User: Which surface does this nanobody cover on the GGDEF domain of NbdA, a cyclic di-GMP phosphodiesterase from Pseudomonas aeruginosa?

Target: KGLAVMFLDLDHFKRINDSLGHDSGDQLLKIVSERIRSVLRDSDVVARFAGDEFCVLADLTQDHEAHILSQRLMQKMKEPIALDGRTLVMTASVGVSLYPNDGEQCEELLKNAGLALHQSKACGRNNAQFFSR

Starting nanobody: EVQVVESGGGLVQPGGSLRLSCAASGFSFSEGIVIVGWYRQAPGNQHERVAIILNNGFTNYPDSVKGRFTISRDNAKNTGYLQMNSLKSEDTAVYYCATTEIFSPSRFKQYWGQGTQVTVSS

Computed backbone of the complex, before any changes:
């Protein structure tokens, strides 16, 4: 069995949050959390870190499932969000690491998913990058 | 203040079983990402990771204990467990629980207990 560790950042969240105010920004993050969870199985986990960063832990039967999941997450995130009488459209940057190929230790997997997330942002955001050495 | 306290160690005959508990306080297993791990160290040896469990139930074991040891967690009780079956003399060690609280891809804190002795002897 394999594991995918994914970090997801909302693209340009600070700019959007500044236009919405704190209460509406918190509601946006709750909506995003619910969207991410809606793509996952019951055994999978999403957790929000500081601000607009999320971590997903998903069990894999086969490695190609991680590519499919990352695409579904990105597509789900693009769906319009109705908030405060506005319609918002957002994108996300995603970094992925895979057990065991990208590390056999949990700390290593988290670090490598973070490096992949950094690469996703460096490559123009709104994409998913899988860790590679 | 974060505390991690192990219990359940003791003396057991070969083939026997023990269940170790790891009670954590000062943070919640239910918030964010928390890794619960069990490690052991026999005199003269390095620490060996014997089990980990993540929030989604993913577990990993080295071959030396696979099939004999089972890690679990009860997030509501902030407690991890290690069920050790079919114990062998080479399982004799101090067993440590370590919990890792993840704050970002590059920032985490790991908290260790003081350890509990497990002795497998006739």
């Amino acid at each position: 069995k394999g594991l995918a560790v994914m970090f997801l950042d909302l693209d340009h969240f600070k700019r959007i949050n500044d236009s919405l105010g704190h209460d509406s920004g918190d509601q946006l993050l709750k909506i995003v959390s619910e969207r991410i969870r809606s793509v996952l199985r019951d055994s999978d986990v999403v957790a929000r870190f500081a601000g607009d960063e999320f971590c997903v832990l998903a069990d894999l039967t086969q490695d190609h499932e991680a590519h499919i999941l990352s695409q579904r997450l990105m597509q789900k995130m693009k769906e319009p969000i109705a908030l405060d009488g506005r319609t918002l459209v957002m994108t996300a940057s995603v970094g992925v690491s895979l057990y065991p190929n990208d590390g056999e230790q949990c700390e290593e997997l988290l670090k490598n998913a973070g490096l992949a997330l950094h690469q996703s942002k460096a490559c123009g955001r709104n994409n998913a990058q899988f860790f590679s050495r | 203040e974060v505390q991690v306290v192990e219990s359940g160690g003791g003396l057991v005959q070969p083939g026997g079983s023990l269940r170790l508990s790891c009670a954590a306080s000062g943070f919640s297993f239910s918030e964010g990402i928390v890794i619960v791990g069990w490690y052991r160290q026999a005199p003269g040896n390095q620490h060996e990771r014997v089990a980990i469990i993540l929030n989604n139930g993913f577990t990993n074991y080295p071959d030396s204990v696979k099939g004999r040891f089972t890690i679990s967690r009860d997030n509501a009780k902030n407690t991890g467990y290690l069920q050790m079956n079919s114990l062998k003399s080479e399982d004799t060690a101090v067993y440590y629980c370590a919990t890792t609280e993840i704050f970002s891809p590059s920032r985490f804190k790991q908290y260790w207990g003081q350890g509990t002795q497990v002795t497998v002897s006739s």

Advisor: It covers a largely hydrophobic patch of strands and helix, with polar residues around it. The target's Val45, Ala47, Phe49, Cys55 and Leu57 lie on the strands, and Cys106 and Leu110 on the helix. All structures and binding outcomes here are computed, and none has been measured. Numbering runs sequentially along each chain, with no antibody scheme. Each mutant is compared with the template, the best design so far.

User: Do I33M, N56Q and N60Y together hurt binding?

Advisor: Yes, predicted binding falls sharply. In the template, Ile33 of CDR1 sits against the target's Ala47, Phe49, Cys55 and Leu57, while Asn56 and Asn60 of CDR2 hydrogen-bond to its Asp59 and Tyr99. The mutant cannot be placed reliably, and no single substitution can be blamed.

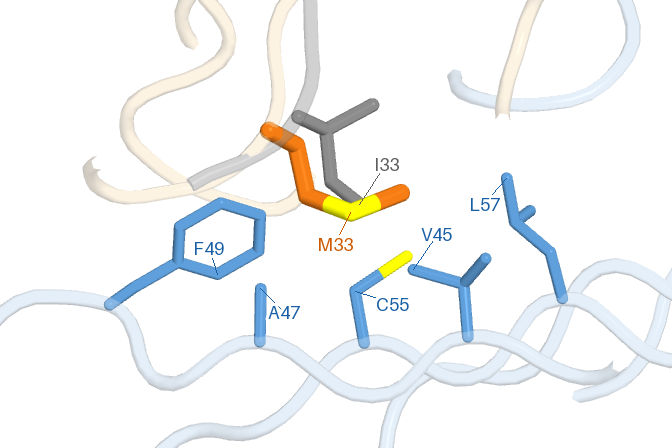
I33M, with the old side chain gray, the new one orange, and target Ala47, Phe49, Cys55 and Leu57 blue. The close-ups each come from a single predicted structure, whose polar contacts are dashed; the description keeps to bonds found in a majority of the models.

User: Would dropping the I35L, F58L, N60Y mutant mean missing a better binder?

Advisor: No, modelled binding declines steeply. The template's Ile35 touches target Cys106, and its Phe58 and Asn60 both meet target Tyr99. Reshaping them may spoil that fit, but there is no dependable mutant complex to check.

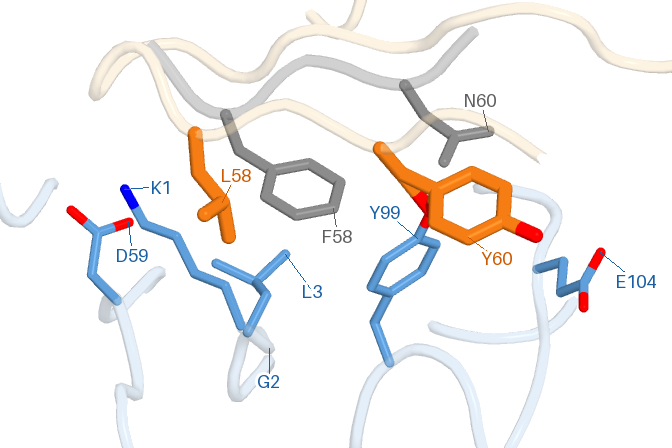
F58L and N60Y near target Leu3, Asp59 and Tyr99.

User: Does L54V bind more tightly than the template?

Advisor: No, less tightly, by prediction. Leu54 of CDR2 reaches the target's Leu57 and Cys106. The shorter valine may fail to span them, though its placement is uncertain.

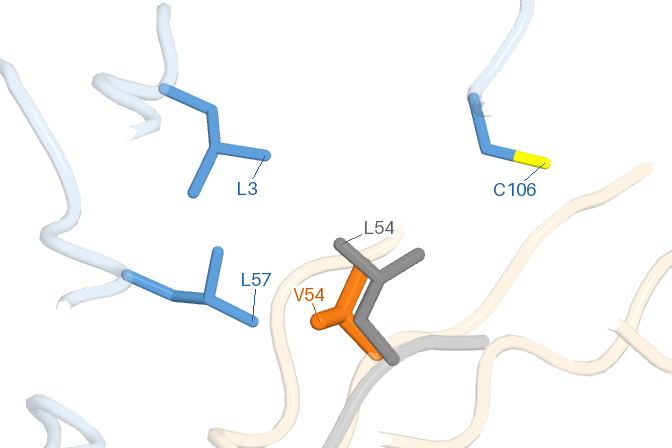
L54V near target Leu3, Leu57 and Cys106.

User: Do G32I, I33L and F103W reduce the hold on the target?

Advisor: Yes, the computed hold is greatly reduced. The binder's Gly32 and Phe103 only graze the target, whereas Ile33 is well embedded. Added bulk or altered branching could be responsible, and no trustworthy structure separates the two.

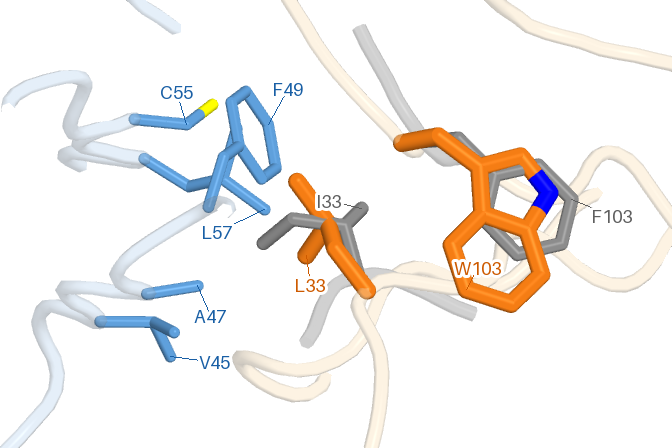
I33L and F103W near target Ala47, Phe49 and Cys55.

User: Up, down or flat: how does N56F affect binding?

Advisor: Far down in the prediction. The binder's Asn56 lies against target Asp44, Val45 and Leu57 and hydrogen-bonds to Asp59. Phenylalanine cannot make that bond and may be too large, although its position is unresolved.

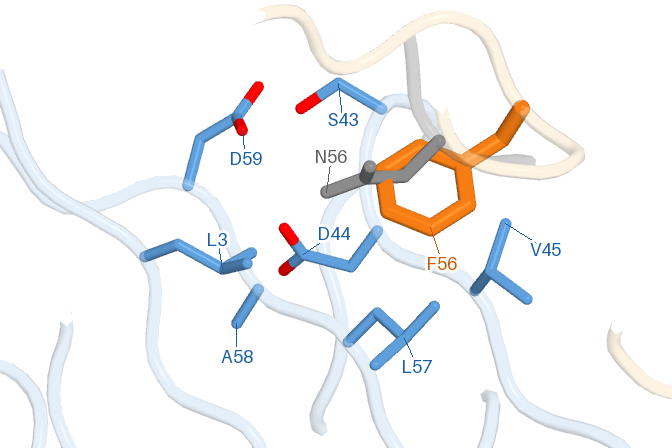
N56F near target Asp44, Val45, Leu57 and Asp59.

User: Does N56W hurt binding?

Advisor: Yes, it is predicted to hurt badly, again without a reliable complex. Tryptophan can donate a hydrogen bond, so the site probably depends on asparagine's compact shape as well as its polarity.

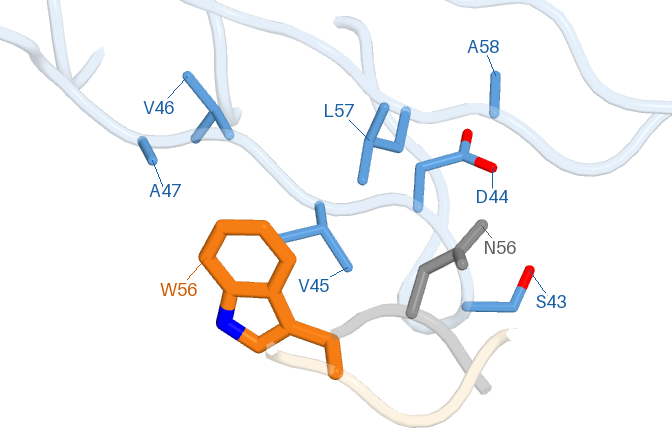
N56W near target Ser43, Asp44, Val45 and Leu57.

User: Would I miss a better binder by dropping L54M with N56D and T59K?

Advisor: No, expected binding declines, and the arrangement is uncertain. Aspartate at binder position 56 may repel target Asp59. However, the mutant also replaces the well-packed Leu54, along with Thr59, which has no lasting target contact, so the cause stays open.

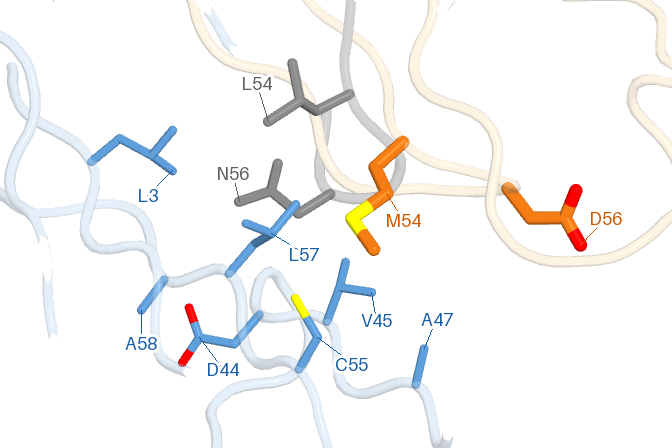
L54M and N56D near target Leu3, Asp44, Val45 and Leu57.

User: Does the L54F, E101R, Q110L mutant bind more tightly?

Advisor: Yes, far more tightly in the model, and it becomes the template. Binder Phe54 keeps the contact with target Leu57 and trades Cys106 for Leu3 and Leu109, plausibly filling a hydrophobic hollow. In CDR3, residue 101 still has no steady partner and residue 110 still only brushes target Glu107.

Elsewhere, binder Ile35, Phe58 and Ile102 gain target Leu110, Gly2 and Phe7 respectively, while Pro105 loses target Gly114. The ring is the likeliest contributor, but this mutant does not isolate it.

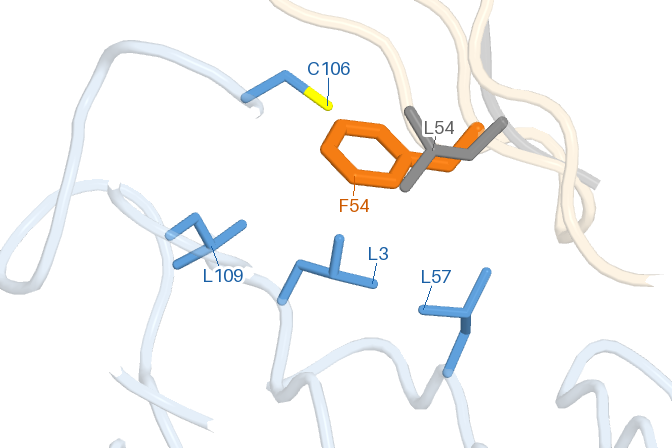
L54F among target Leu3, Leu57, Cys106 and Leu109.

User: Does I102L reduce the hold?

Advisor: No, the predicted hold is about the same, so the template stays. This CDR3 residue keeps target Phe7 and Phe49 and swaps target Leu110 for Cys55, apparently an even exchange of hydrophobic contacts.

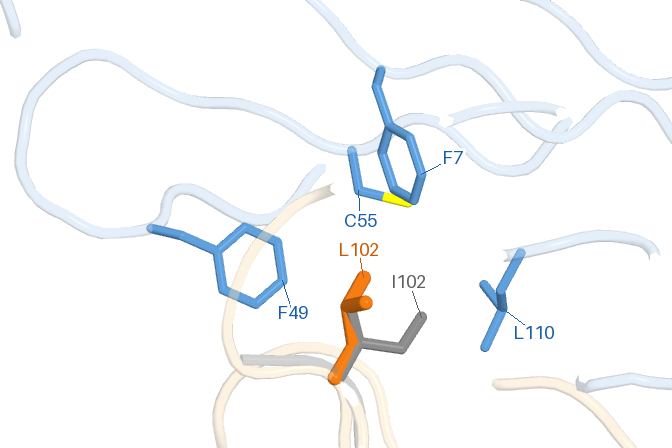
I102L near target Phe7, Phe49, Cys55 and Leu110.

User: Up, down or flat for S104H?

Advisor: Steeply down, as computed. Ser104 of CDR3 skims target Phe49 and Glu53, while histidine forms a hydrogen bond to Glu53. The contacts do not explain the loss, and they show that a new bond need not mean a better design.

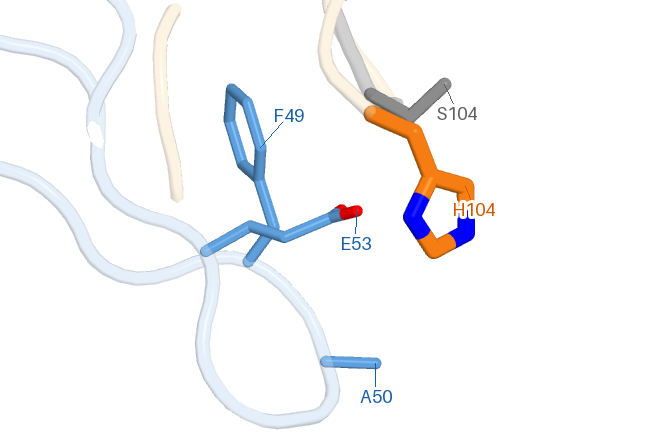
S104H near target Phe49, Ala50 and Glu53.

User: Does I33Y hurt binding?

Advisor: Yes, modelled binding suffers heavily, and no convincing complex emerges. Binder Ile33 nestles among target Ala47, Phe49, Cys55 and Leu57, a site probably too tight and nonpolar for tyrosine's ring and hydroxyl.

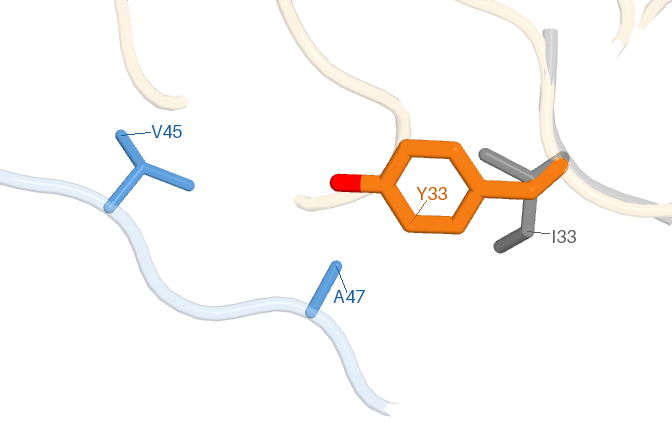
I33Y near target Val45 and Ala47, with the old binder laid onto the new pose.

User: I'm tempted to drop N60D. Would I miss a better binder?

Advisor: Yes, keep it: it is predicted to bind better and becomes the template. Binder Asn60 still touched target Tyr99 but had lost the hydrogen bond seen at the start. Aspartate restores it, probably because a carboxylate is a strong acceptor for the tyrosine hydroxyl.

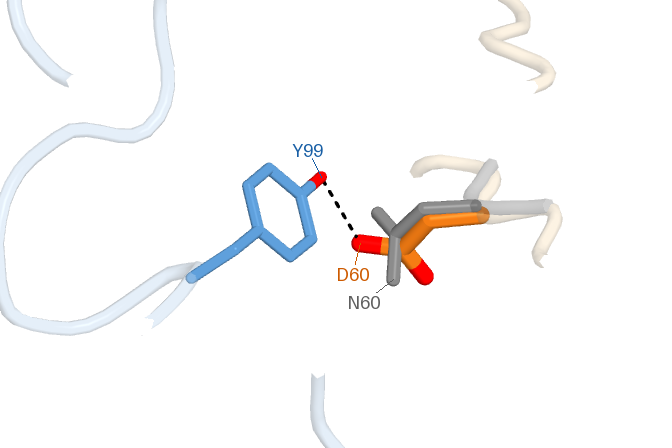
N60D beside target Tyr99.

User: Does the G32S, F54L, D60N mutant bind more tightly?

Advisor: No, far less tightly by prediction, with no settled placement. It gives up the binder's Phe54 ring among the target leucines and the Asp60 carboxylate at target Tyr99. Those reversals are plausible causes, but serine at position 32 may also contribute.

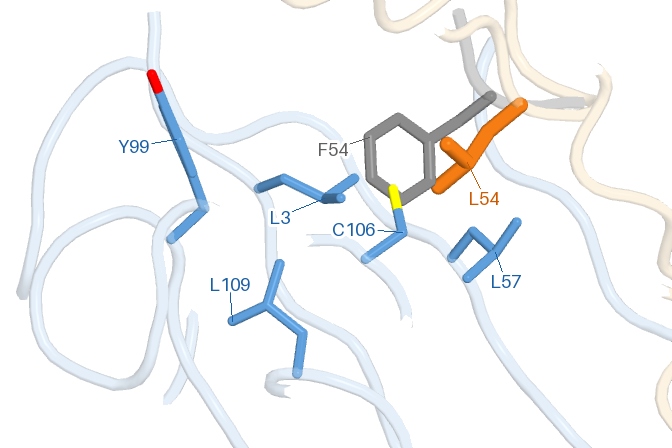
F54L near target Leu3, Leu57 and Leu109.

User: Does S104N loosen the hold?

Advisor: No, the computed hold is essentially unaffected, and serine stays. Asparagine likewise only skims target Phe49 and Glu53, suggesting that this edge position accepts a modest polar side chain.

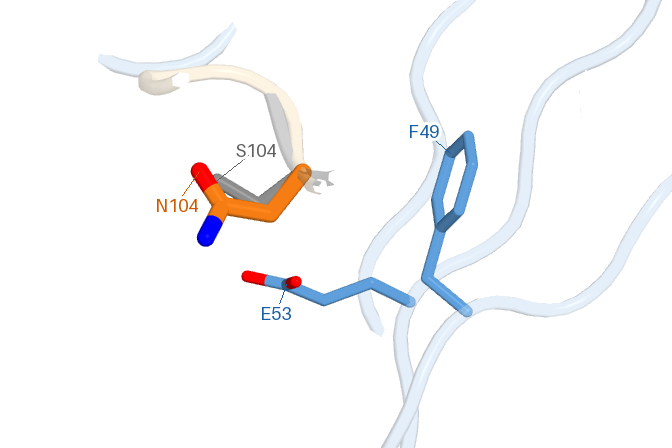
S104N near target Phe49 and Glu53.

User: Up, down or flat for N56F, P105W and L110N together?

Advisor: Down, in the model. Binder Trp105 adds a contact with target Gly114 and a backbone hydrogen bond to Glu53, and binder Asn110 bonds to target Glu107. But Phe56 loses the asparagine's grip on target Val45, Leu57 and Asp59. That loss may outweigh the gains, consistent with N56F alone.

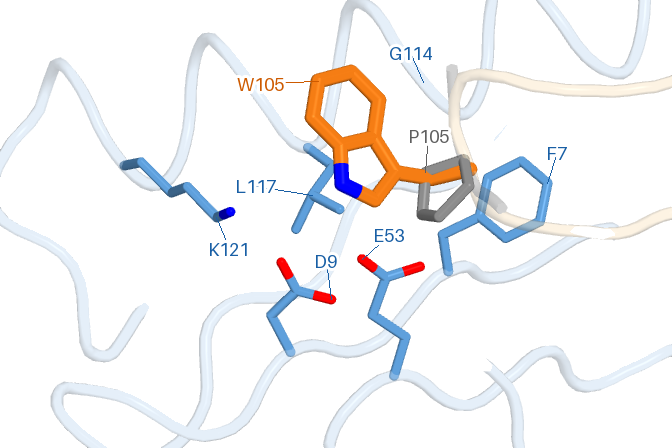
P105W near target Phe7, Glu53, Gly114 and Leu117.

User: Do G32Y, I102D and F103V hurt binding?

Advisor: Yes, predicted binding drops a long way, leaving no credible complex. Binder Ile102 rests on target Phe7, Phe49 and Leu110, where burying a charge should be costly. The other substitutions alter only glancing contacts but cannot be excluded.

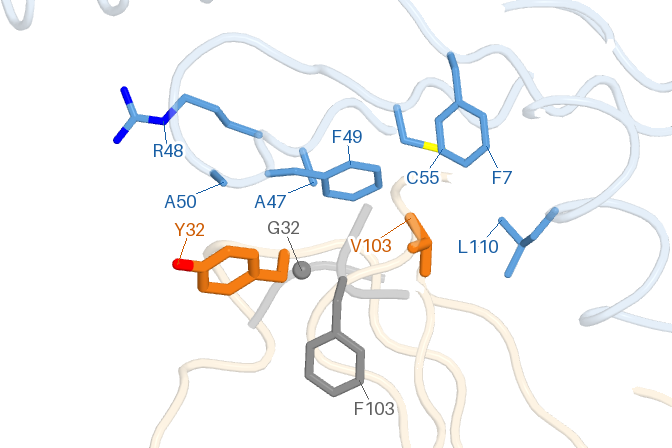
F103V and G32Y near target Phe7, Ala47 and Phe49.

User: Would skipping I102L on the current template mean missing a better binder?

Advisor: Yes, though it is expected to bind only slightly better. It becomes the template. This time leucine adds target Cys55 while retaining Phe7, Phe49 and Leu110, which suggests a marginally fuller fit. It was neutral before Asp60 was present, so the advantage may depend on context.

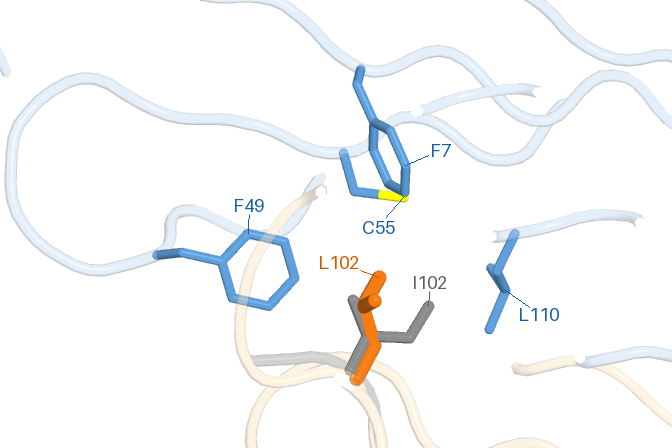
I102L among target Phe7, Phe49, Cys55 and Leu110.

User: Does F58Y bind more tightly than the template?

Advisor: No, about as tightly in the prediction, so phenylalanine stays. Either ring at this CDR2 position lies against target Gly2, Leu3, Asp59 and Tyr99. Tyrosine loses the contact with target Lys1, and its hydroxyl adds no hydrogen bond across the interface.

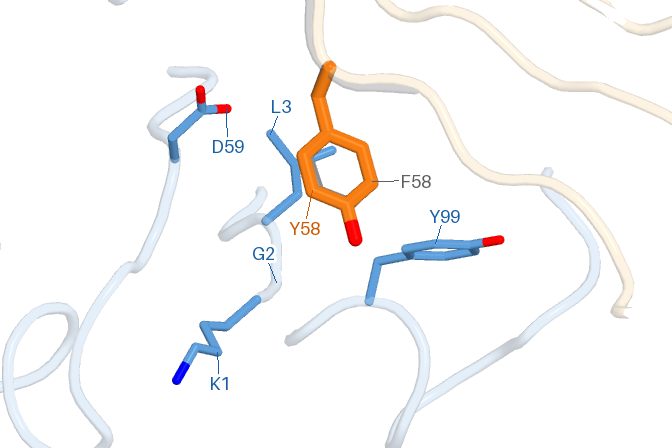
F58Y near target Gly2, Leu3, Asp59 and Tyr99.

User: Does L110Y reduce the hold?

Advisor: No, the modelled hold is much the same, and the template is unchanged. Where the binder's leucine brushes target Glu107, tyrosine hydrogen-bonds to it and also touches Cys106. Binder Ile35 meanwhile loses target Leu110, which may offset the gain.

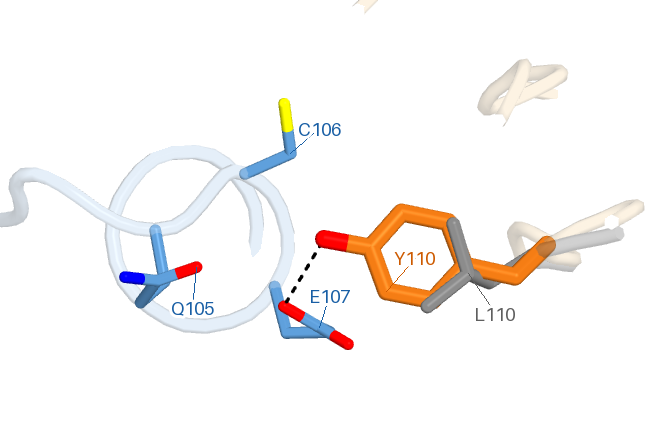
L110Y near target Gln105, Cys106 and Glu107.

User: Which design is best overall, and what does this target want?

Advisor: The best carries L54F, N60D, E101R, I102L and Q110L. It has a confidently modelled interface and is predicted to bind far better than the start.

Its sequence: EVQVVESGGGLVQPGGSLRLSCAASGFSFSEGIVIVGWYRQAPGNQHERVAIIFNNGFTDYPDSVKGRFTISRDNAKNTGYLQMNSLKSEDTAVYYCATTRLFSPSRFKLYWGQGTQVTVSS

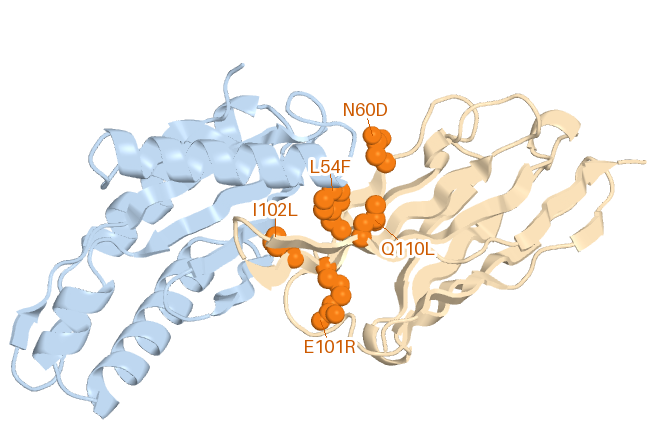
The whole final complex, with the target pale blue, the binder pale orange and side chains that differ from the start as orange spheres.

The predictions favor a closely fitted hydrophobic center on the binder: Ile33 on the target's strands, leucine or isoleucine at 102 against target Phe7 and Phe49, and an aromatic ring at 58. Phe54 appears to suit the target's leucines, although its gain comes together with Arg101 and Leu110. Beside this center, they favor compact polar residues, with Asn56 bonding to target Asp59 and Asp60 to target Tyr99.

They disfavor tyrosine at binder position 33, valine at 54, large aromatics at 56, histidine at 104 and, less certainly, a negative charge at 102. Asparagine at 104 and tyrosine at 110 are tolerated, but extra hydrogen bonds at these edge positions bring no predicted gain in binding.